The target is a bacterial ParB/Sulfiredoxin domain-containing protein, or possibly one domain of it: MKFKDCFVGEDGNVWRASSLIKASKDFVVFSFDVSSVDQSEILRWKLVNLHDYLNHSRRVYDANLTTPIILRSDGYIMNGWHRVIKALYLKVKYLPAKQFKVDLEPDFSVEDSCSEEESI

The starting design is a 73-residue minibinder: NEEDYEEAEKLFEEFLEEDLFEAVGFVGIILDIQLKFADEGKISEEEKKQIIKIKEEFYSLLAKFIKKKEKSQ

Predicted starting complex, target first:
Amino acid sequence: MKFKDCFVGEDGNVWRASSLIKASKDFVVFSFDVSSVDQSEILRWKLVNLHDYLNHSRRVYDANLTTPIILRSDGYIMNGWHRVIKALYLKVKYLPAKQFKVDLEPDFSVEDSCSEEESI
Amino acid sequence: NEEDYEEAEKLFEEFLEEDLFEAVGFVGIILDIQLKFADEGKISEEEKKQIIKIKEEFYSLLAKFIKKKEKSQ
């Protein structure tokens, strides 16, 4: 199941983009070197048909590169992958970024989401 | 499946009617990034085959659109 505007971690925990943005609102903005990205993390996008690729590509097209991306304490991108893809295409070397020093607690887990669907 | 392909074709045509040529280009970039890491063994062989099939569908649509545009000139 796909979760709109969420980061899904490797352990099944889920963070809403709105929670990440809210919790990081007062963080210092720094210049993130786009070449430092581990591009293999895009494989987390489980894209199963051409329609999925077209939808993601439209979000890349619409992305605003002035909005800071949001990094986990270890440097993993939690929000802003569409901005990173756009920057790679346009050969933009730096993006504005914010980084958690202490990581935010997840909003829910994939397992909890499945349980909630069953209760309806 | 055929329903997903038909939806993709409609969306592809919408992109081109709106002159969103860069958005069409981003599909290729995303596919190529994923295939690069498939060759490094980071996804299953079945997932790799699926990505290759989608890449073939994408370029088939692009070729079809180019022919359609030439006829409408």
């Amino acid at each position: 199941m796909k979760f709109k505007d969420c980061f899904v971690g490797e352990d099944g925990n889920v963070w809403r983009a709105s929670s990440l943005i809210k919790a990081s609102k007062d963080f210092v903005v720094f210049s993130f070197d786009v070449s430092s990205v581990d591009q293999s993390e895009i494989l987390r996008w489980k894209l199963v048909n051409l329609h999925d690729y077209l939808n993601h590509s439209r979000r890349v097209y619409d992305a605003n590169l002035t909005t800071p991306i949001i990094l986990r304490s270890d440097g993993y991108i939690m929000n802003g992958w569409h901005r990173v893809i756009k920057a790679l295409y346009l050969k933009v070397k730096y993006l504005p970024a914010k980084q958690f020093k202490v990581d935010l607690e997840p909003d829910f887990s994939v397992e909890d989401s499945c349980s909630e669907e069953e209760s309806i | 499946n055929e329903e997903d392909y038909e939806e993709a074709e409609k969306l592809f045509e919408e992109f081109l009617e709106e002159d969103l040529f860069e958005a069409v280009g981003f599909v290729g970039i995303i596919l190529d990034i994923q295939l690069k890491f498939a060759d490094e063994g980071k996804i299953s062989e079945e997932e790799k085959k699926q990505i290759i099939k989608i890449k073939e569908e994408f370029y088939s649509l692009l070729a079809k659109f180019i022919k359609k545009k030439e006829k409408s000139q």

The site is mostly helical. The binder's first helix lies along target L50, H51, L54 and R58. Its second runs from target Y61 and Y89, past Y53, to I42 and L43, and its third meets the target around V48 and L50. All structures and binding effects described here are computed, not measured in a laboratory. Each step makes replacements in the baseline, the best binder so far.

The sequence containing E57M is predicted to bind with about unchanged tightness. In the third helix, glutamate only grazes target L50, whereas methionine rests against it. That nonpolar pairing is reasonable, but contacts elsewhere fade, including binder D4's hydrogen bond to target N49. The baseline stays.

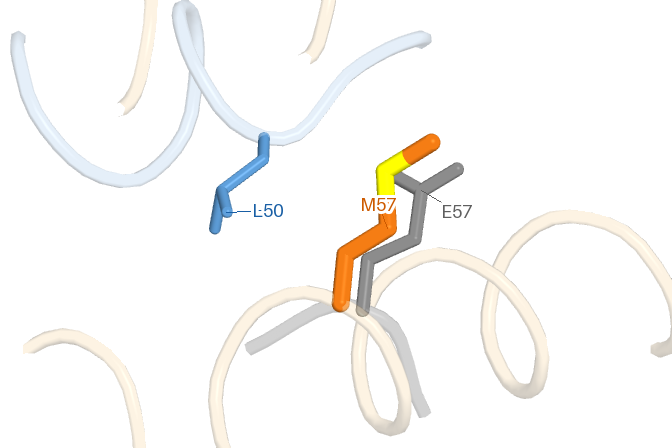
E57M beside target L50, with the old side chain gray, the new one orange and target residues blue. Throughout, dashed lines are the polar contacts of just the one model drawn; only those that persist from model to model count as bonds in the text.

E18S probably leaves the binder holding just as tightly, by the prediction. Serine gives up the first helix's salt bridge to target R58 and makes no lasting contact, suggesting that this charge pair contributes little. The replacement is not kept.

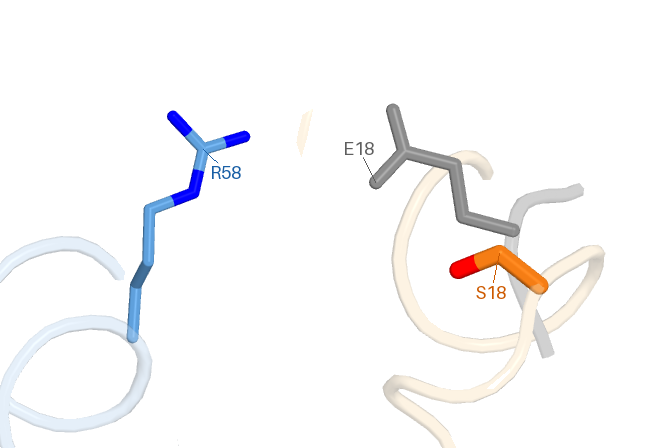
E18S with target R58.

Once E7I is made, the binder is expected to grip about as tightly as the baseline. Isoleucine settles against target H51, which glutamate only brushes, but the first helix loses its hydrogen bond to target N49 and the second loses some contacts. E7 stays.

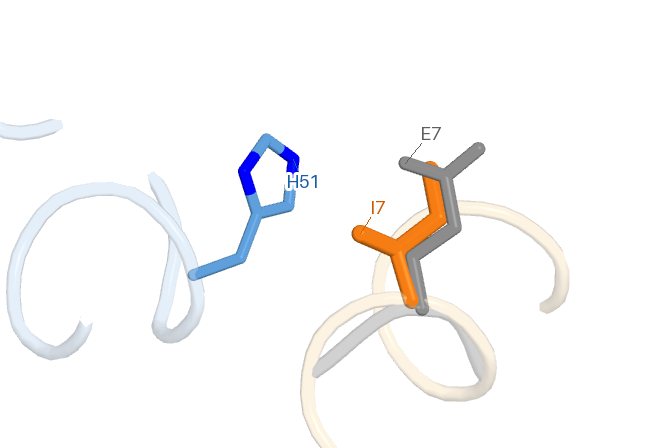
E7I with target H51.

The sequence containing L31Y/Q34L/I43L is predicted to bind more loosely and is discarded. In the second helix, Y31 keeps touching target Y53 and adds a backbone hydrogen bond, but L34 gives up glutamine's hydrogen bond to Y53 and its close fit. The new loop leucine still meets target L43. Disturbing the fit around Y53 may be the cost, though no single replacement can be blamed.

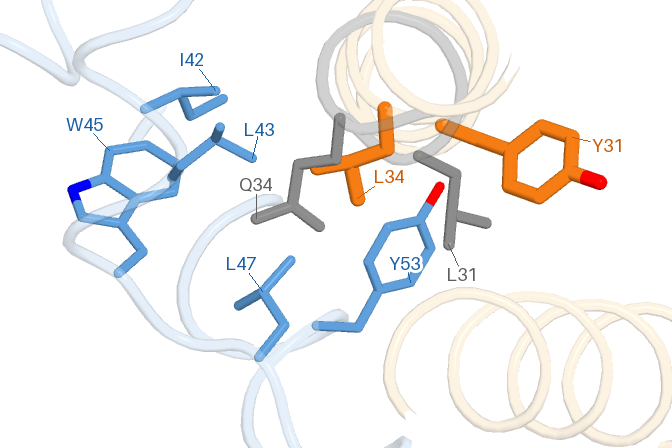
Q34L and L31Y with target I42, L43, W45, L47 and Y53.

F15H probably leaves modelled binding just as tight. Phenylalanine in the first helix lies against target L54 and R58. Histidine keeps the R58 contact and hydrogen-bonds to the L54 backbone, apparently an even trade. The baseline stands.

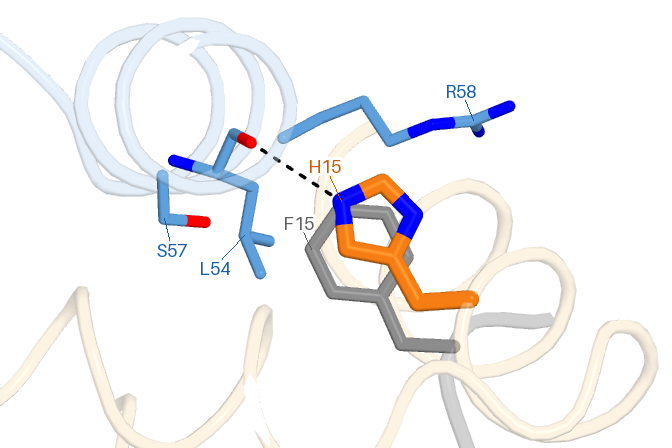
F15H with target L54, S57 and R58.

With L20Y made, the predicted grip is about the same. Tyrosine in this loop retains leucine's contacts with target R58 and Y61 and adds a hydrogen bond to target D62, while binder E18 loses its salt bridge. The longer reach brings no net benefit, so L20 stays.

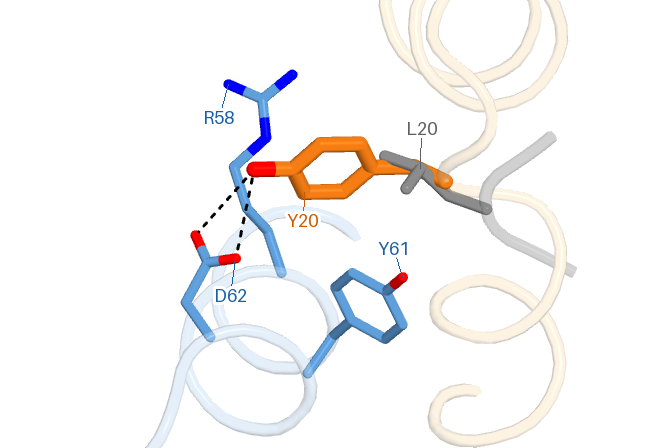
L20Y with target R58, Y61 and D62.

The sequence containing V27M/I33M/Q34L is computed to bind with similar tightness and is set aside. Along the second helix, M27 adds target S57 to valine's contacts with Y53 and L54, plus a backbone hydrogen bond to Y53. M33 keeps target I42 and reaches Q39. L34 again loses its hold on target Y53, so that loss can be tolerated, perhaps because the methionines compensate.

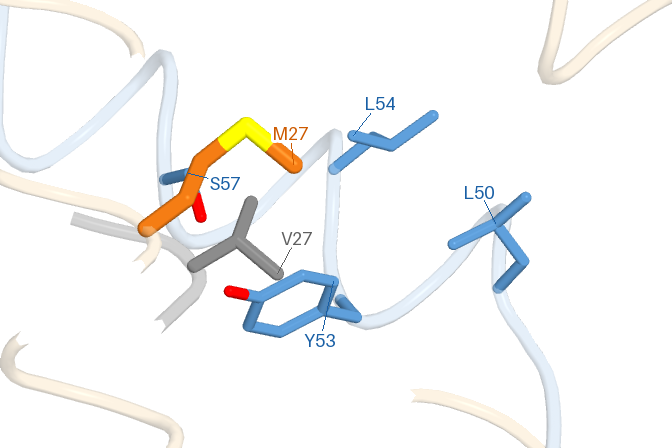
V27M with target L50, Y53, L54 and S57.

F12I/E22Q/I54R probably leaves predicted binding just as tight. I12 still touches target L54, and Q22 adds target Y89 to its Y61 contact. In the third helix, arginine trades isoleucine's contact with target N49 and L50 for hydrogen bonds to Y53 and the backbone of L47 and V48. Binder Q50 loses its hold on V48, so one anchor may simply displace another. None is kept.

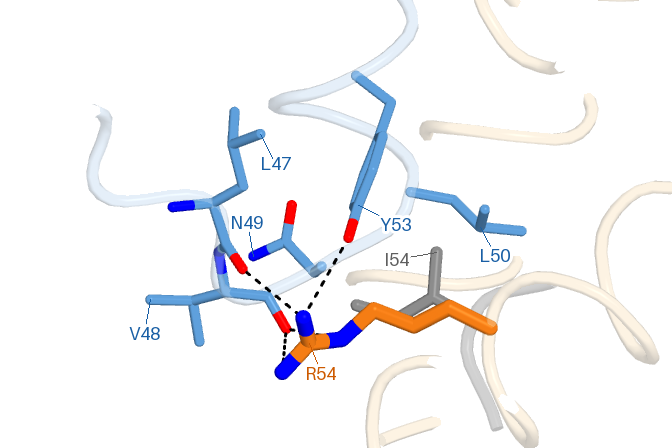
I54R with target L47, V48, N49, L50 and Y53.

Once I33A/E47N/Q50A is made, the binder is expected to grip far more loosely than the baseline. Alanine hardly reaches target I42, which I33 covers. In the third helix, N47 loses the salt bridge to target K46, and A50 loses both the contact with target V48 and the hydrogen bond to its backbone. Three attachments go together, so their shares are unknown. The set is dropped.

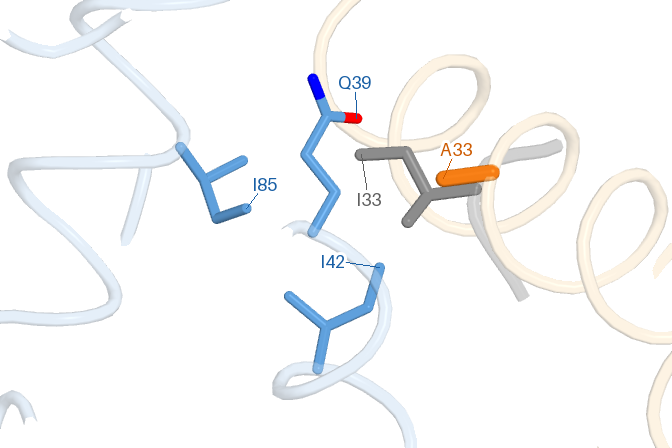
I33A with target Q39, I42 and I85.

The sequence containing K42H is predicted to bind about as tightly. Lysine in this loop leans on target S40, while histidine only skims S40 and L43. The contact seems to matter little, and the baseline stays.

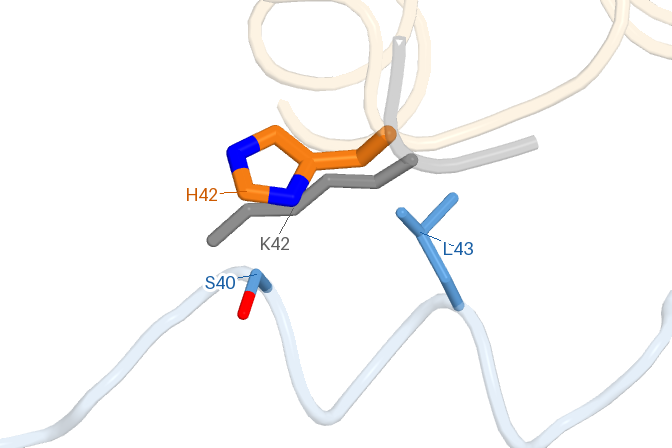
K42H with target S40 and L43.

A23M/I33R/K42Y probably leaves the binder holding far less tightly, by the prediction, and is discarded. M23 preserves alanine's contacts with target S57 and Y61, and Y42 loses target S40. R33 leaves the nonpolar target I42 to hydrogen-bond with Q39, and binder I30 loses I42 too. Both large drops so far uncover I42, whereas the set with I33M keeps it covered. Position 33 may therefore need nonpolar bulk, though it is not changed alone.

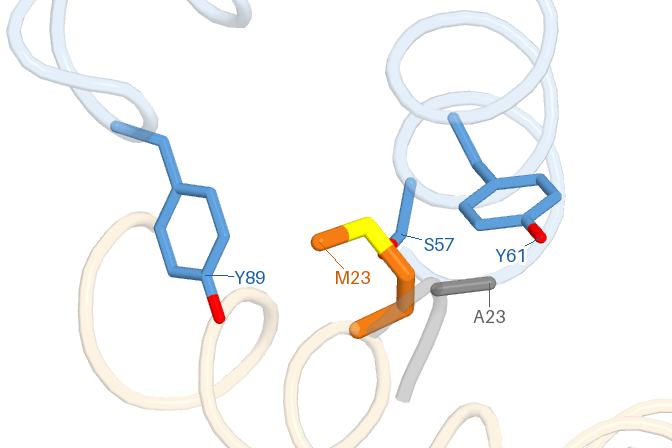
A23M with target S57, Y61 and Y89.

After K36S, the expected grip is about that of the baseline. This second-helix lysine hardly reaches target Q39 and serine makes no stable contact, so there seems little to lose. K36 stays.

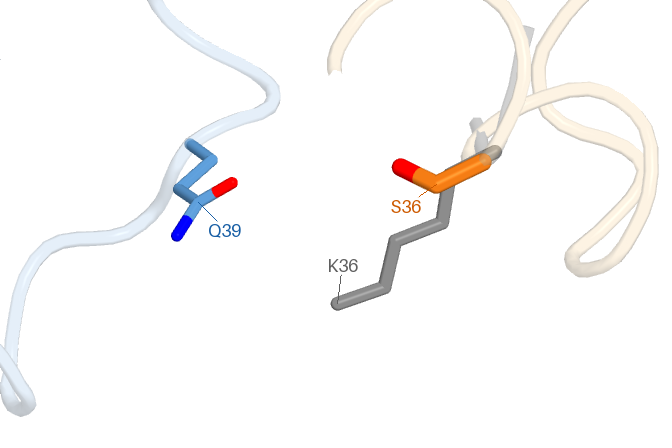
K36S with target Q39.

The sequence containing G25E is predicted to bind more tightly. Glycine has no side chain to offer the target, whereas glutamate hydrogen-bonds to target Y89 with no contact lost elsewhere. A carboxylate suits a tyrosine hydroxyl, and replacing glycine may also steady the second helix. This becomes the baseline.

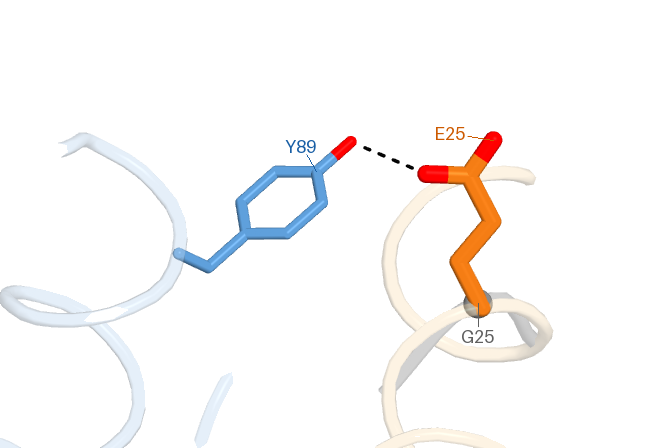
G25E with target Y89.

I29F probably leaves modelled binding tighter. One turn further along the helix, isoleucine touches only target Y89, while phenylalanine spans I85, L88 and Y89. Covering more of this hydrophobic patch likely explains the gain, which comes although binder Q34 loses its hydrogen bond to target Y53. F29 joins E25 in the baseline.

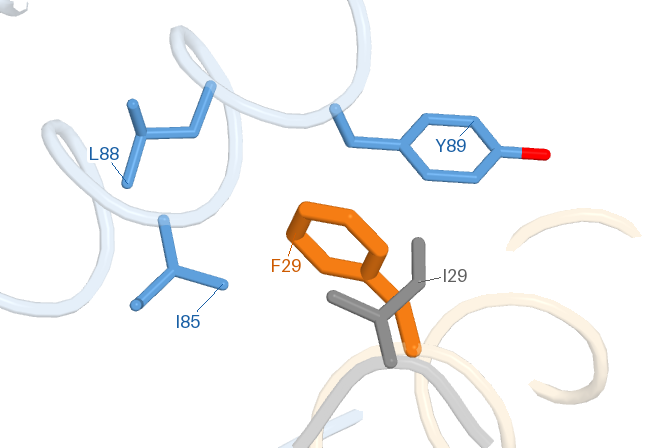
I29F with target I85, L88 and Y89.

Once L20Q is made, the binder is expected to grip about as tightly as this baseline. Glutamine keeps target Y61 but releases R58, and hydrogen bonds appear elsewhere. The loop position seems tolerant of different side chains, and L20 remains.

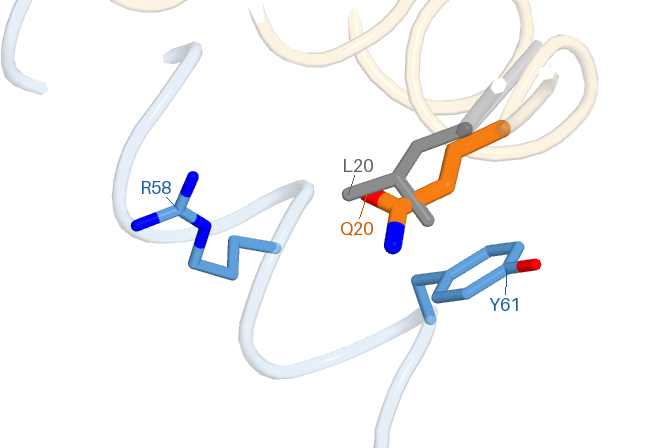
L20Q with target R58 and Y61.

The sequence containing E7K/Q34S/I43L is predicted to bind more tightly. K7 lies against target H51, which glutamate only grazes. S34 gives up glutamine's contacts with target I42 and L43 but restores a hydrogen bond to Y53. Binder L43 meets target L43 as isoleucine does, while binder F37 loses that contact. The restored bond is a plausible contributor, especially as reaching H51 with E7I brings no gain, but the credit cannot be divided. All three enter the baseline.

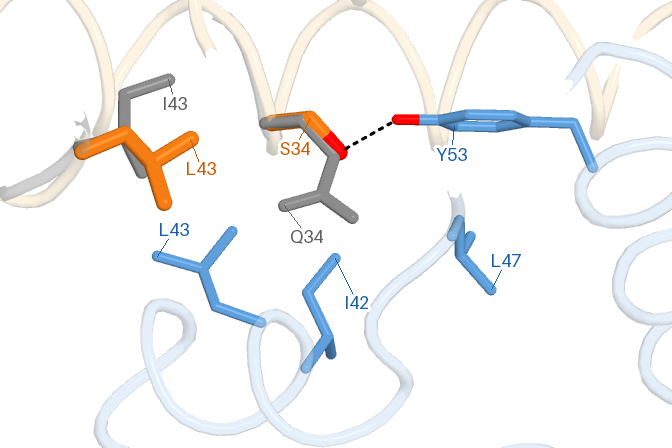
Q34S and I43L with target I42, L43, L47 and Y53.

K42M probably leaves predicted binding just as tight. Methionine rests on target S40 as lysine does, suggesting that the charge is unimportant here. It is not carried forward.

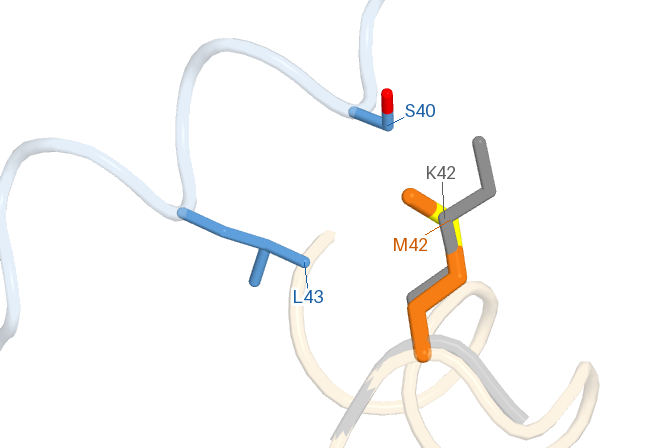
K42M with target S40 and L43.

With D4E made, the expected grip is about the same. Near the start of the first helix, aspartate now only brushes target N49 and H51, and the longer glutamate regains a hydrogen bond to N49. That bond comes and goes across many steps and seems to count for little. D4 stays.

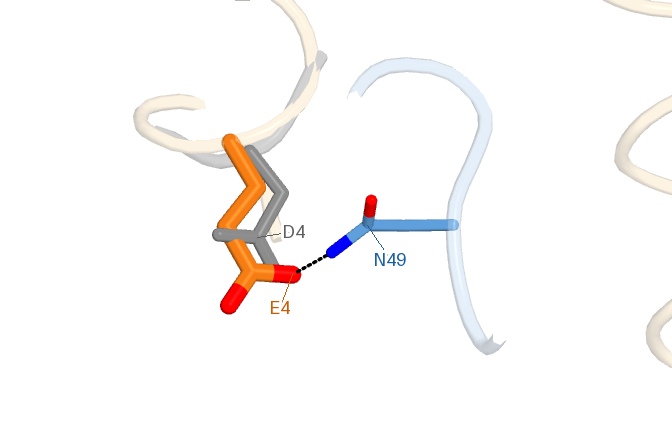
D4E with target N49.

The sequence containing F12L is computed to bind with about unchanged tightness. Leucine touches target L54 just as phenylalanine does, so an aromatic ring appears unnecessary. Binder I30 also takes over from I33 against target I42. The baseline stands.

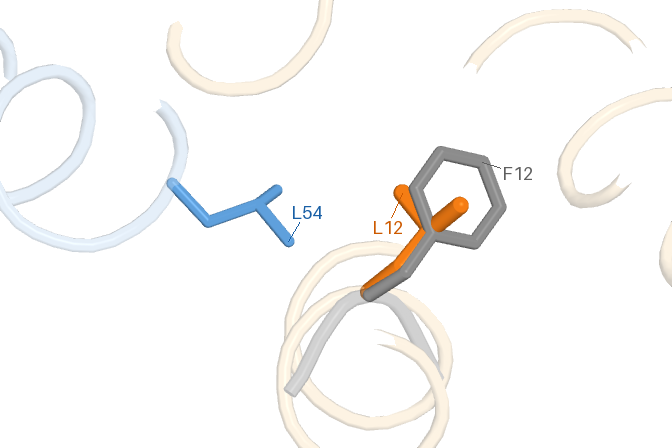
F12L with target L54.

The best design overall carries E7K/G25E/I29F/Q34S/I43L and is predicted to bind far more tightly than the start, with a confidently modelled interface: NEEDYEKAEKLFEEFLEEDLFEAVEFVGFILDISLKFADEGKLSEEEKKQIIKIKEEFYSLLAKFIKKKEKSQ

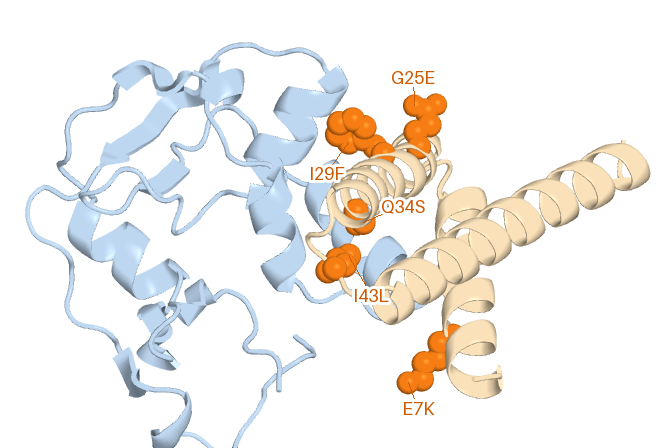
The whole final complex, with the target pale blue, the binder pale orange and side chains that differ from the start as orange spheres.

Against this target, the predictions favor a largely nonpolar binder face with a few well-placed hydrogen bonds. The second helix is central: F26 lies across target S57, V60, Y61 and Y89, and V27, I30 and L31 surround target Y53. Binder A8, L11, F12, F15, I54 and F58 cover the target's L50 to L54 stretch. The clearest gains come from glutamate at binder position 25, bonding to target Y89, and a large aromatic side chain at 29, covering target I85, L88 and Y89. A small hydrogen-bonding residue at 34, facing target Y53, is favored in combination with K7 and L43.

The predictions also favor keeping a sizeable nonpolar residue at 33 near target I42, and a hydrogen-bond donor in the third helix, such as Q50, for the target's V48 backbone. They caution against sets that shrink or charge position 33, strip the third helix's polar contacts, or pair tyrosine at 31 with leucine at 34, although these warnings rest on combined replacements. The changes tried alone at binder positions 4, 18, 20, 36, 42 and 57 make little predicted difference, even when they add a contact.